# An antibody interface on an Aquabacterium single-strand DNA-binding protein

The target is a single-strand DNA-binding protein from Aquabacterium, one of a family that coats exposed DNA strands. Its site combines a strand-and-loop stretch from N10 to E16, neighbouring R33 and M35, a helix and loop running through R72 to G77, and R114.

Target sequence: MGIESTVIGNMLTNPERRIVKVRGEDTTVTEFRVMADVYKRDDNDQLVQDEQKSEPVQVSVWNEKLGEEIARHFKAGCRLIIIGTQTIQTWQKDGQNHYQVQINAAAVGLVPYRIDRIEFRQKREASTSDQQAA

Starting antibody Fv: VH: EVQLVESGGGLVQPGGSLRLSCAASGYTDKYYHLHWVRQAPGKGLEWVGYNIPNFGETNYNEKFKGRFTISSDKSKNTAYLQMNSLRAEDTAVYYCSRWDIDSDPYYWGQGTLVTVSS VL: DIQMTQSPSSLSASVGDRVTITCRASQAIYENLAWYQQKPGKAPKLLIYSASRLQTGVPSRFSGSGSGTDFTLTISSLQPEDFATYYCQEDLSNSLTFGQGTKVEIK

Predicted complex (target, then binder):
């Protein structure tokens, strides 16, 4: 349970995929960090990015197909719009409290800076489950 | 153009310590990974770890955890590799390599030689 | 951890030959693979990124192919300046995992 959030920022680390157990079943989650924009109002009441403040946000993608496509195509440096449920993860290490802002992403959008071309893969036929090497 | 200059290499006895520096010139206000990669004489390339300067993010090859520490000083545009408890097998040329998160491929320094011998 | 295995470890070829070097990842890395050239006493130089994309300034005789776990660097017509050691490097994880290298010698 958490707050619905929209995070805009740059992907800081390449996506990593790992297997976790959820209710006894293996699930692949895709994780990465985003350096989220922080905004403030200036003396002219204009909304500007506070470049002295950035918020690292841990992103988890539990939809396995979406996560695979993110891991395949998105790298550190991508500018993203992330919509999902925000939570705060806490833990203790060496007697110190640690906090991590986390978002469970429902959607991940690419802000298309530096895209030279978008080319879509040919659709798979919807017949039997043929398996091909990647 | 980004230029990277490693320094701090030299001769050190086993069990000793040494701090390498990687000074960057050229300006960017973008995020980047700064990697350390080493190459023993006649051997291949081995990744040591990286940090993301200005944000303190650090990741290490498990082989070096506890002995090597990567840090940076954003005011000097310089990354550091602190090497402790050095062993003969740590003898290598140490490179820093920078990957700009929002641009093209890695820049490499020319390397600095570390020799660990009695 | 992702392991990268190159083949062959070394080869000898004549100027003008077609040279092929292969690289296998221990798990699927899609197209997240780079190829580097390193000459003695020099830092590695990027040739190919994203498995098949040619880095700016690299001659068109170099090409890369592959996806998933199996990748190939091809030099279509070997030149004297291509004497070097070649490394593949996975670009999926946040580490830089290199293959062990392939030394190309000119006969």

Numbering is sequential along each chain. All structures and binding effects here are model predictions, not experimental findings. Each variant is built on and compared with the working design, the best so far.

## Heavy-chain CDR-H2 and the target strands

The first variant is heavy-chain Y50I+F55V+E57A. Y50 grazes target T13, F55 rests on target M35, and E57 forms a salt bridge with target R33. Predicted binding is essentially unchanged, so the starting design stays. I50 has no steady contact and A57 only brushes R33, while V55 lies against target L12 and R33 and hydrogen-bonds to the latter through its backbone. These contacts may offset the lost salt bridge.

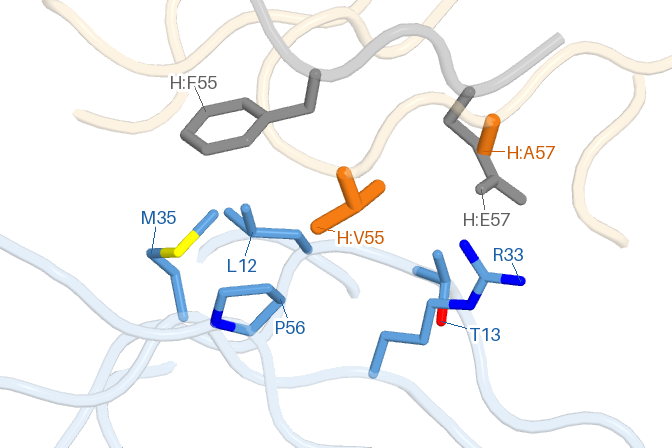
Heavy-chain F55V+E57A near target L12, R33 and M35, with the old binder laid onto the new pose (old side chains gray, new orange, target blue). In every panel, a dashed line is a polar contact in that particular model; the description keeps to bonds found in a majority of the models.

## The CDR3 loops and light-chain CDR-L1

Next comes heavy-chain S103L with light-chain Y30F+D91T. S103 skims target R114, Y30 leans on target R72, and D91 holds target K75 by a salt bridge, with backbone hydrogen bonds to K75 and target N14. The set leaves predicted binding about level and is dropped. L103 finds no steady partner, F30 contacts target E68 and R72, and T91 retains only the backbone bond to K75. Elsewhere, heavy-chain K30 pairs with target E51 and heavy-chain W99 leaves target A76, so gains and losses may cancel.

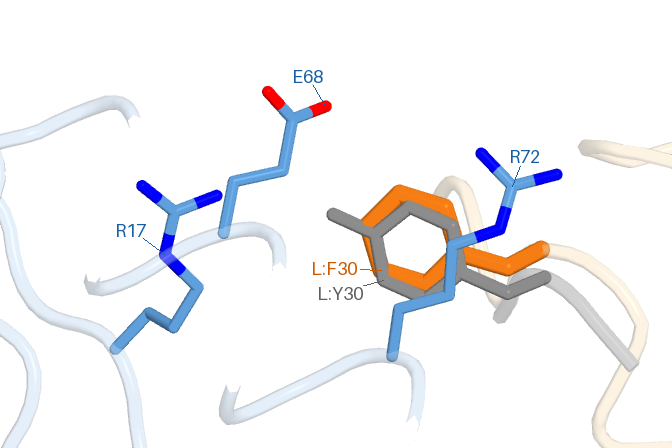
Light-chain Y30F beside target E68 and R72.

Heavy-chain D102L replaces an aspartate whose backbone hydrogen-bonds to target R114. Predicted binding is improved, and this becomes the working design. Leucine settles against target G77, and R114 now bonds to the backbone of heavy-chain I101. Glycine leaves the main chain exposed, and a nonpolar side chain plausibly covers it better than a carboxylate in this setting.

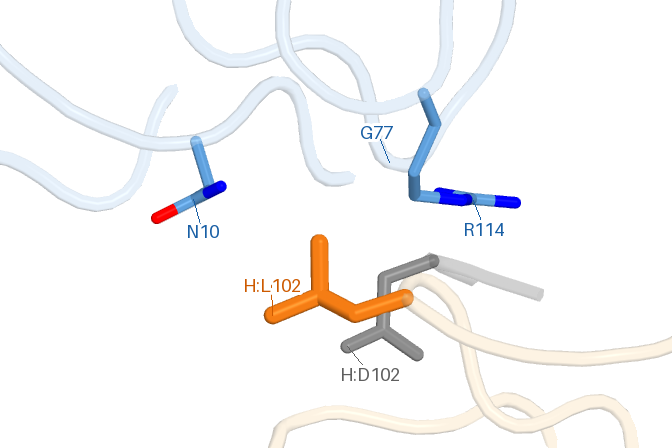
Heavy-chain D102L with target N10, G77 and R114.

Light-chain D91I, alone, alters the residue bonded to target N14 and K75. There is no real change in predicted binding, and D91 stays. Isoleucine makes only glancing contact with both. Light-chain Y30 gains a hydrogen bond to target E68, and light-chain N32 one to the target R72 backbone. However, heavy-chain I101 loses its bond to target R114, and light-chain R53 approaches the like-charged target R117. The D91 salt bridge appears dispensable when its neighbours can adjust.

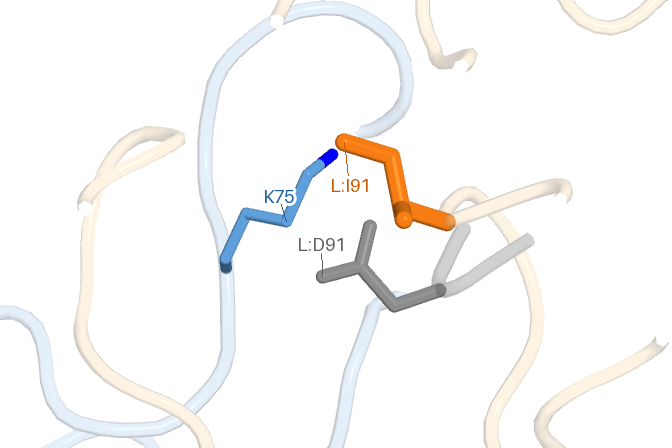
Light-chain D91I beside target K75.

Heavy-chain I101F enlarges a residue that contacts target L12, A76 and G77 and bonds to target R114 through its backbone. Predicted binding holds steady, and isoleucine is retained. The ring covers A76 and G77 but gives up L12 and R114, suggesting that extra bulk is tolerated without being useful.

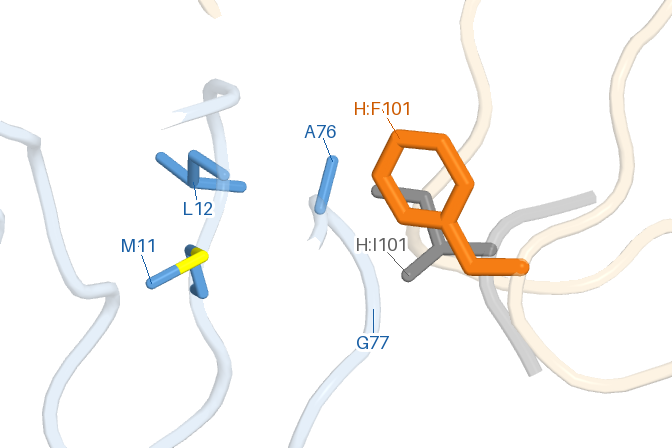
Heavy-chain I101F among target L12, A76 and G77.

Light-chain Y30P removes the ring lying on target R72. This leaves predicted binding much as it was, and the working design stands. Proline scarcely reaches R72, and contacts lapse between heavy-chain F55 and target M35, heavy-chain I101 and target G77, and light-chain N32 and target K75. The contacts do not explain why this costs so little.

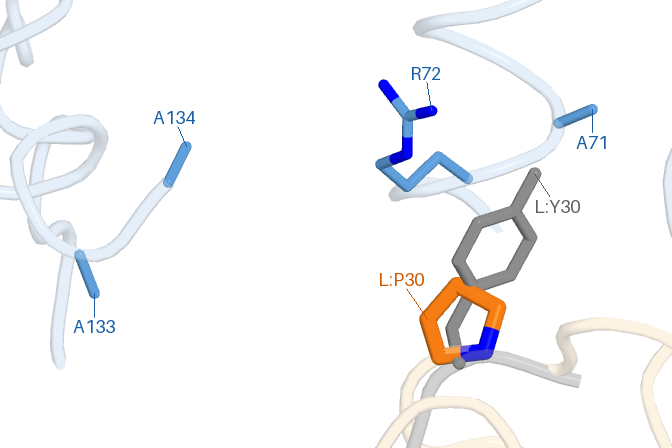
Light-chain Y30P near target A71 and R72.

## The contacts around target R33 and R72

Heavy-chain E57L arrives with light-chain A28R+Y30H. E57 pairs with target R33, A28 has no steady contact, and Y30 sits on target R72. Predicted binding is effectively unchanged, and none is kept. L57 merely brushes target T13 and R33, R28 finds no partner, and H30 takes over the R72 contact. Neither the salt bridge nor the particular ring seems critical.

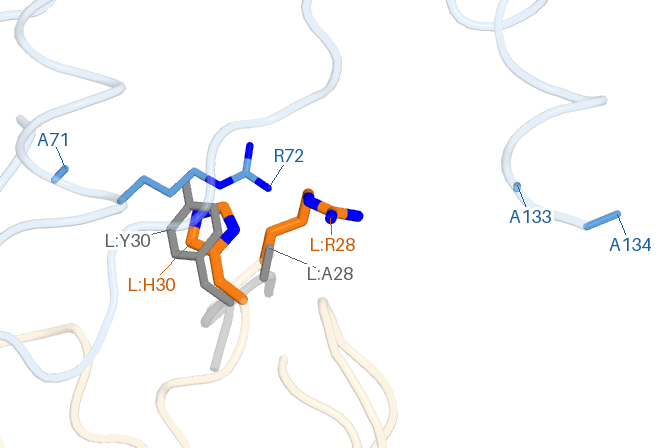
Light-chain A28R+Y30H near target A71 and R72.

Heavy-chain F55V+E57I+I101L changes the residues on target M35, on target R33, and on target L12, A76 and G77, respectively. The combination improves predicted binding and is carried forward. V55 contacts target L12, M35 and P56, and I57 lies along R33. L101 keeps L12, A76 and the backbone bond to target R114, while heavy-chain K30 gains a salt bridge to target E51.

Compact aliphatic residues may suit this surface, since even arginine offers a nonpolar stem. No single mutation can take the credit, and F55V also appeared in a neutral variant.

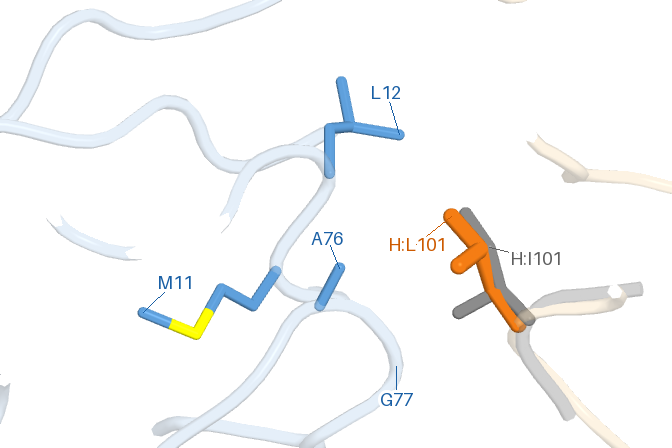
Heavy-chain I101L among target L12, A76 and G77.

## The target helix and K75

Heavy-chain D29P is joined by light-chain N32D+L92F. D29 has no steady contact, N32 hydrogen-bonds to target K75, and L92 lightly touches target N14, P15 and A71. Predicted binding is improved, and all three enter the working design. D32 makes a salt bridge with K75, F92 rests on A71, and P29 remains off the target.

Heavy-chain contacts shift too: Y31, I57 and L102 gain target N10, L12 and G77, respectively, while V55, L101 and L102 lose target P56, L12 and N10. Charge pairing, fuller coverage of the helix or a stiffer proline loop could each contribute.

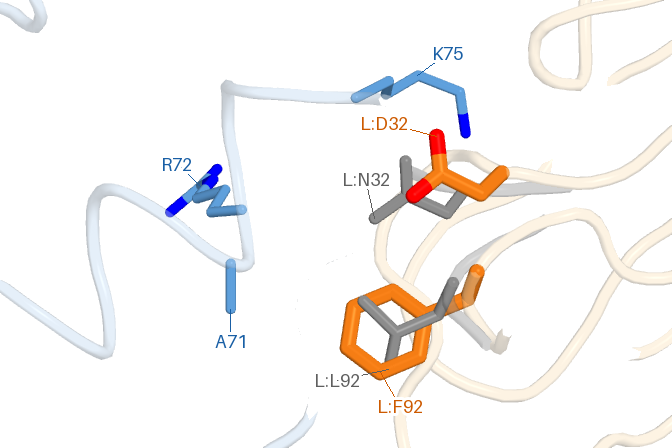
Light-chain N32D+L92F against target A71, R72 and K75.

## The G77 patch, target T13 and the N14 loop

Heavy-chain L102D restores the original aspartate, where leucine now covers target G77 and C78 and bonds through its backbone to target R114. Predicted binding is about the same, so leucine stays. Aspartate keeps only the backbone bond, while heavy-chain L101 regains target L12. Leucine's earlier advantage seems to depend on context, and the remodelled neighbours may now compensate for its absence.

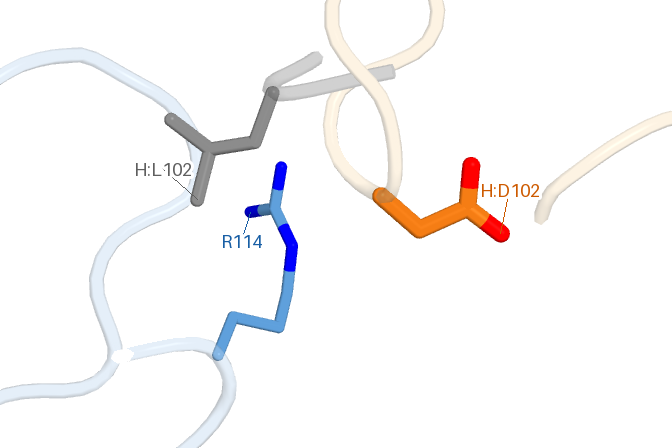
Heavy-chain L102D beside target R114, with the old binder laid onto the new pose.

The next variant combines heavy-chain Y31K+L102I with light-chain N94Y. Y31 spans target N10, L12 and M35, and L102 covers target G77 and C78. N94 hydrogen-bonds to target E16 and the target N14 backbone. Predicted binding is sharply reduced, and the variant is discarded. No reliable docking emerges, so new contacts cannot be read. Lysine may be a poor substitute for the broad ring, or tyrosine may disrupt the amide's hydrogen bonds, but the effects cannot be separated.

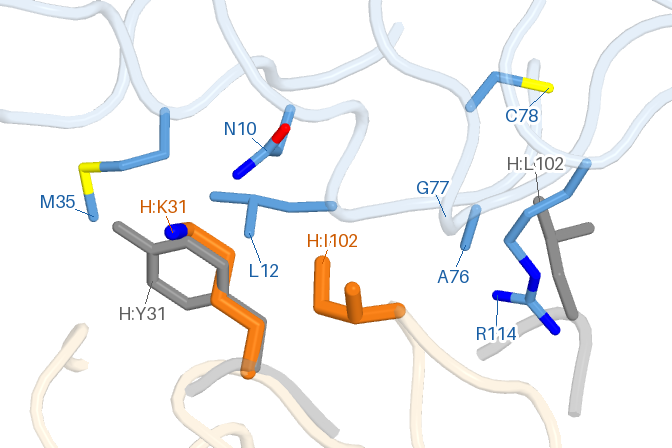
Heavy-chain Y31K+L102I laid onto the earlier design's pose, near target N10, L12, M35, G77 and C78.

Heavy-chain Y50W enlarges a ring that only grazes target T13. Predicted binding hardly moves, and tyrosine remains. Tryptophan contacts T13 just as lightly. Heavy-chain L101 trades target G77 for L12, and heavy-chain L102 leaves target G77 and C78. Position 50 seems too peripheral for size to help.

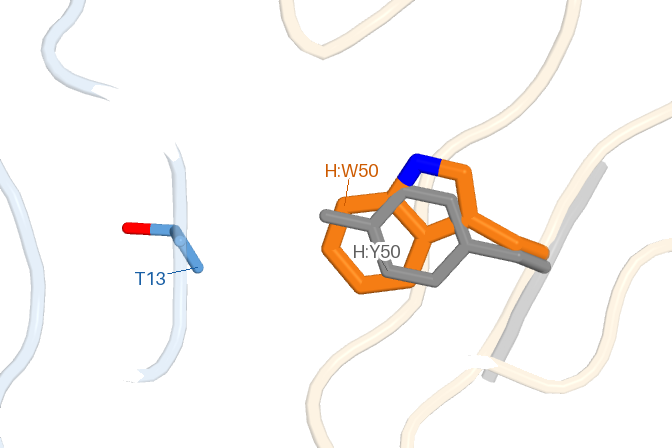
Heavy-chain Y50W beside target T13.

Heavy-chain Y50F instead strips the hydroxyl from that tyrosine near target T13. Again predicted binding is essentially unchanged, and the mutation is left out. F50 has no steady contact. Heavy-chain V55 and L101 pick up target P56 and L12, while heavy-chain L102 loses target G77 and C78. The hydroxyl apparently contributes little.

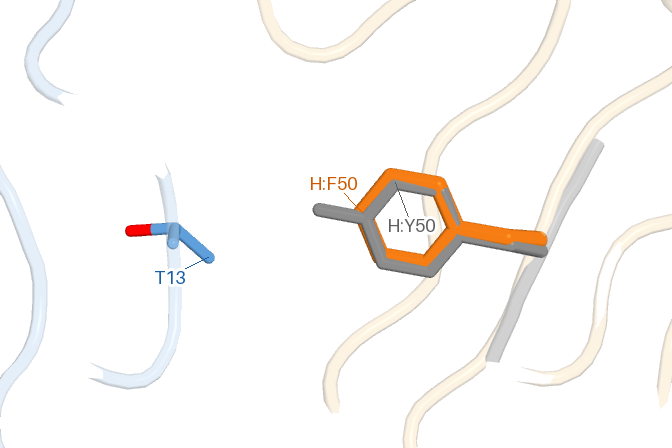
Heavy-chain Y50F beside target T13.

Heavy-chain L101V+L102F comes with light-chain N94F. The leucines cover target A76, G77 and C78 and bond through their backbones to target R114, while N94 bonds to target N14 and E16. A large reduction in predicted binding follows, and the working design stands. The model cannot place this variant with confidence. Both sharply reduced variants put a ring at light-chain 94, which makes the lost amide a suspect, but both also alter heavy-chain 102.

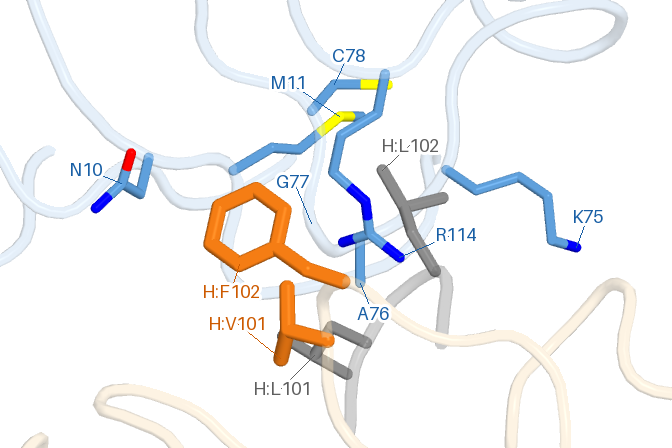
Heavy-chain L101V+L102F laid onto the earlier design's pose, near target A76, G77, C78 and R114.

Light-chain S93T adds a methyl group to a residue whose backbone hydrogen-bonds to target N14. Predicted binding is improved, and threonine is adopted. The backbone bond persists, and neighbouring light-chain N94 gains contact with target T13. The branched side chain may steady the loop in a shape that presents N94 well.

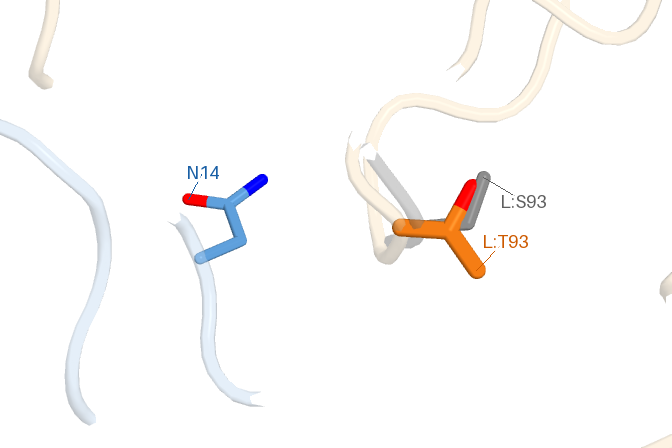
Light-chain S93T beside target N14.

## The assembled interface

This last variant is the best overall, with a confidently modelled interface and predicted binding greatly improved over the start. It carries heavy-chain D29P+F55V+E57I+I101L+D102L and light-chain N32D+L92F+S93T.

Final design: VH: EVQLVESGGGLVQPGGSLRLSCAASGYTPKYYHLHWVRQAPGKGLEWVGYNIPNVGITNYNEKFKGRFTISSDKSKNTAYLQMNSLRAEDTAVYYCSRWDLLSDPYYWGQGTLVTVSS VL: DIQMTQSPSSLSASVGDRVTITCRASQAIYEDLAWYQQKPGKAPKLLIYSASRLQTGVPSRFSGSGSGTDFTLTISSLQPEDFATYYCQEDFTNSLTFGQGTKVEIK

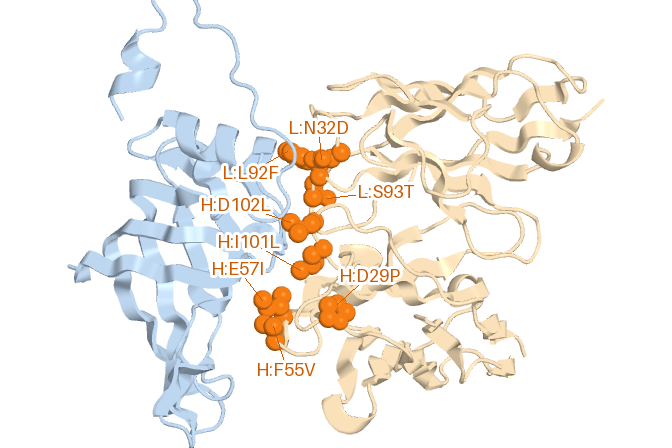
The final complex, with target pale blue, binder pale orange and side chains that differ from the start as orange spheres.

## What the target wants

The predictions favor nonpolar coverage of target L12, M35 and the R33 stem, supplied by heavy-chain Y31, I52, V55 and I57, with heavy-chain H33 bonding to the L12 backbone. Over target A76 to C78, they favor heavy-chain W99 and medium aliphatic residues at 101 and 102, although the preference at 102 depends on context. Light-chain F92 covers target A71.

Around target N14 and E16, the favored arrangement is polar: backbone bonds from light-chain D91 and T93, and a small amide at light-chain 94. Heavy-chain K30 and D104 pair with target E51 and R114 in the final model. The salt bridges to target R33 and K75 look negotiable, and light-chain 30 and heavy-chain 50 tolerate substitution without predicted gain.

The predictions argue against combining a ring at light-chain 94 with changes to heavy-chain Y31 or the CDR-H3 leucines, though which mutation does the damage remains unresolved.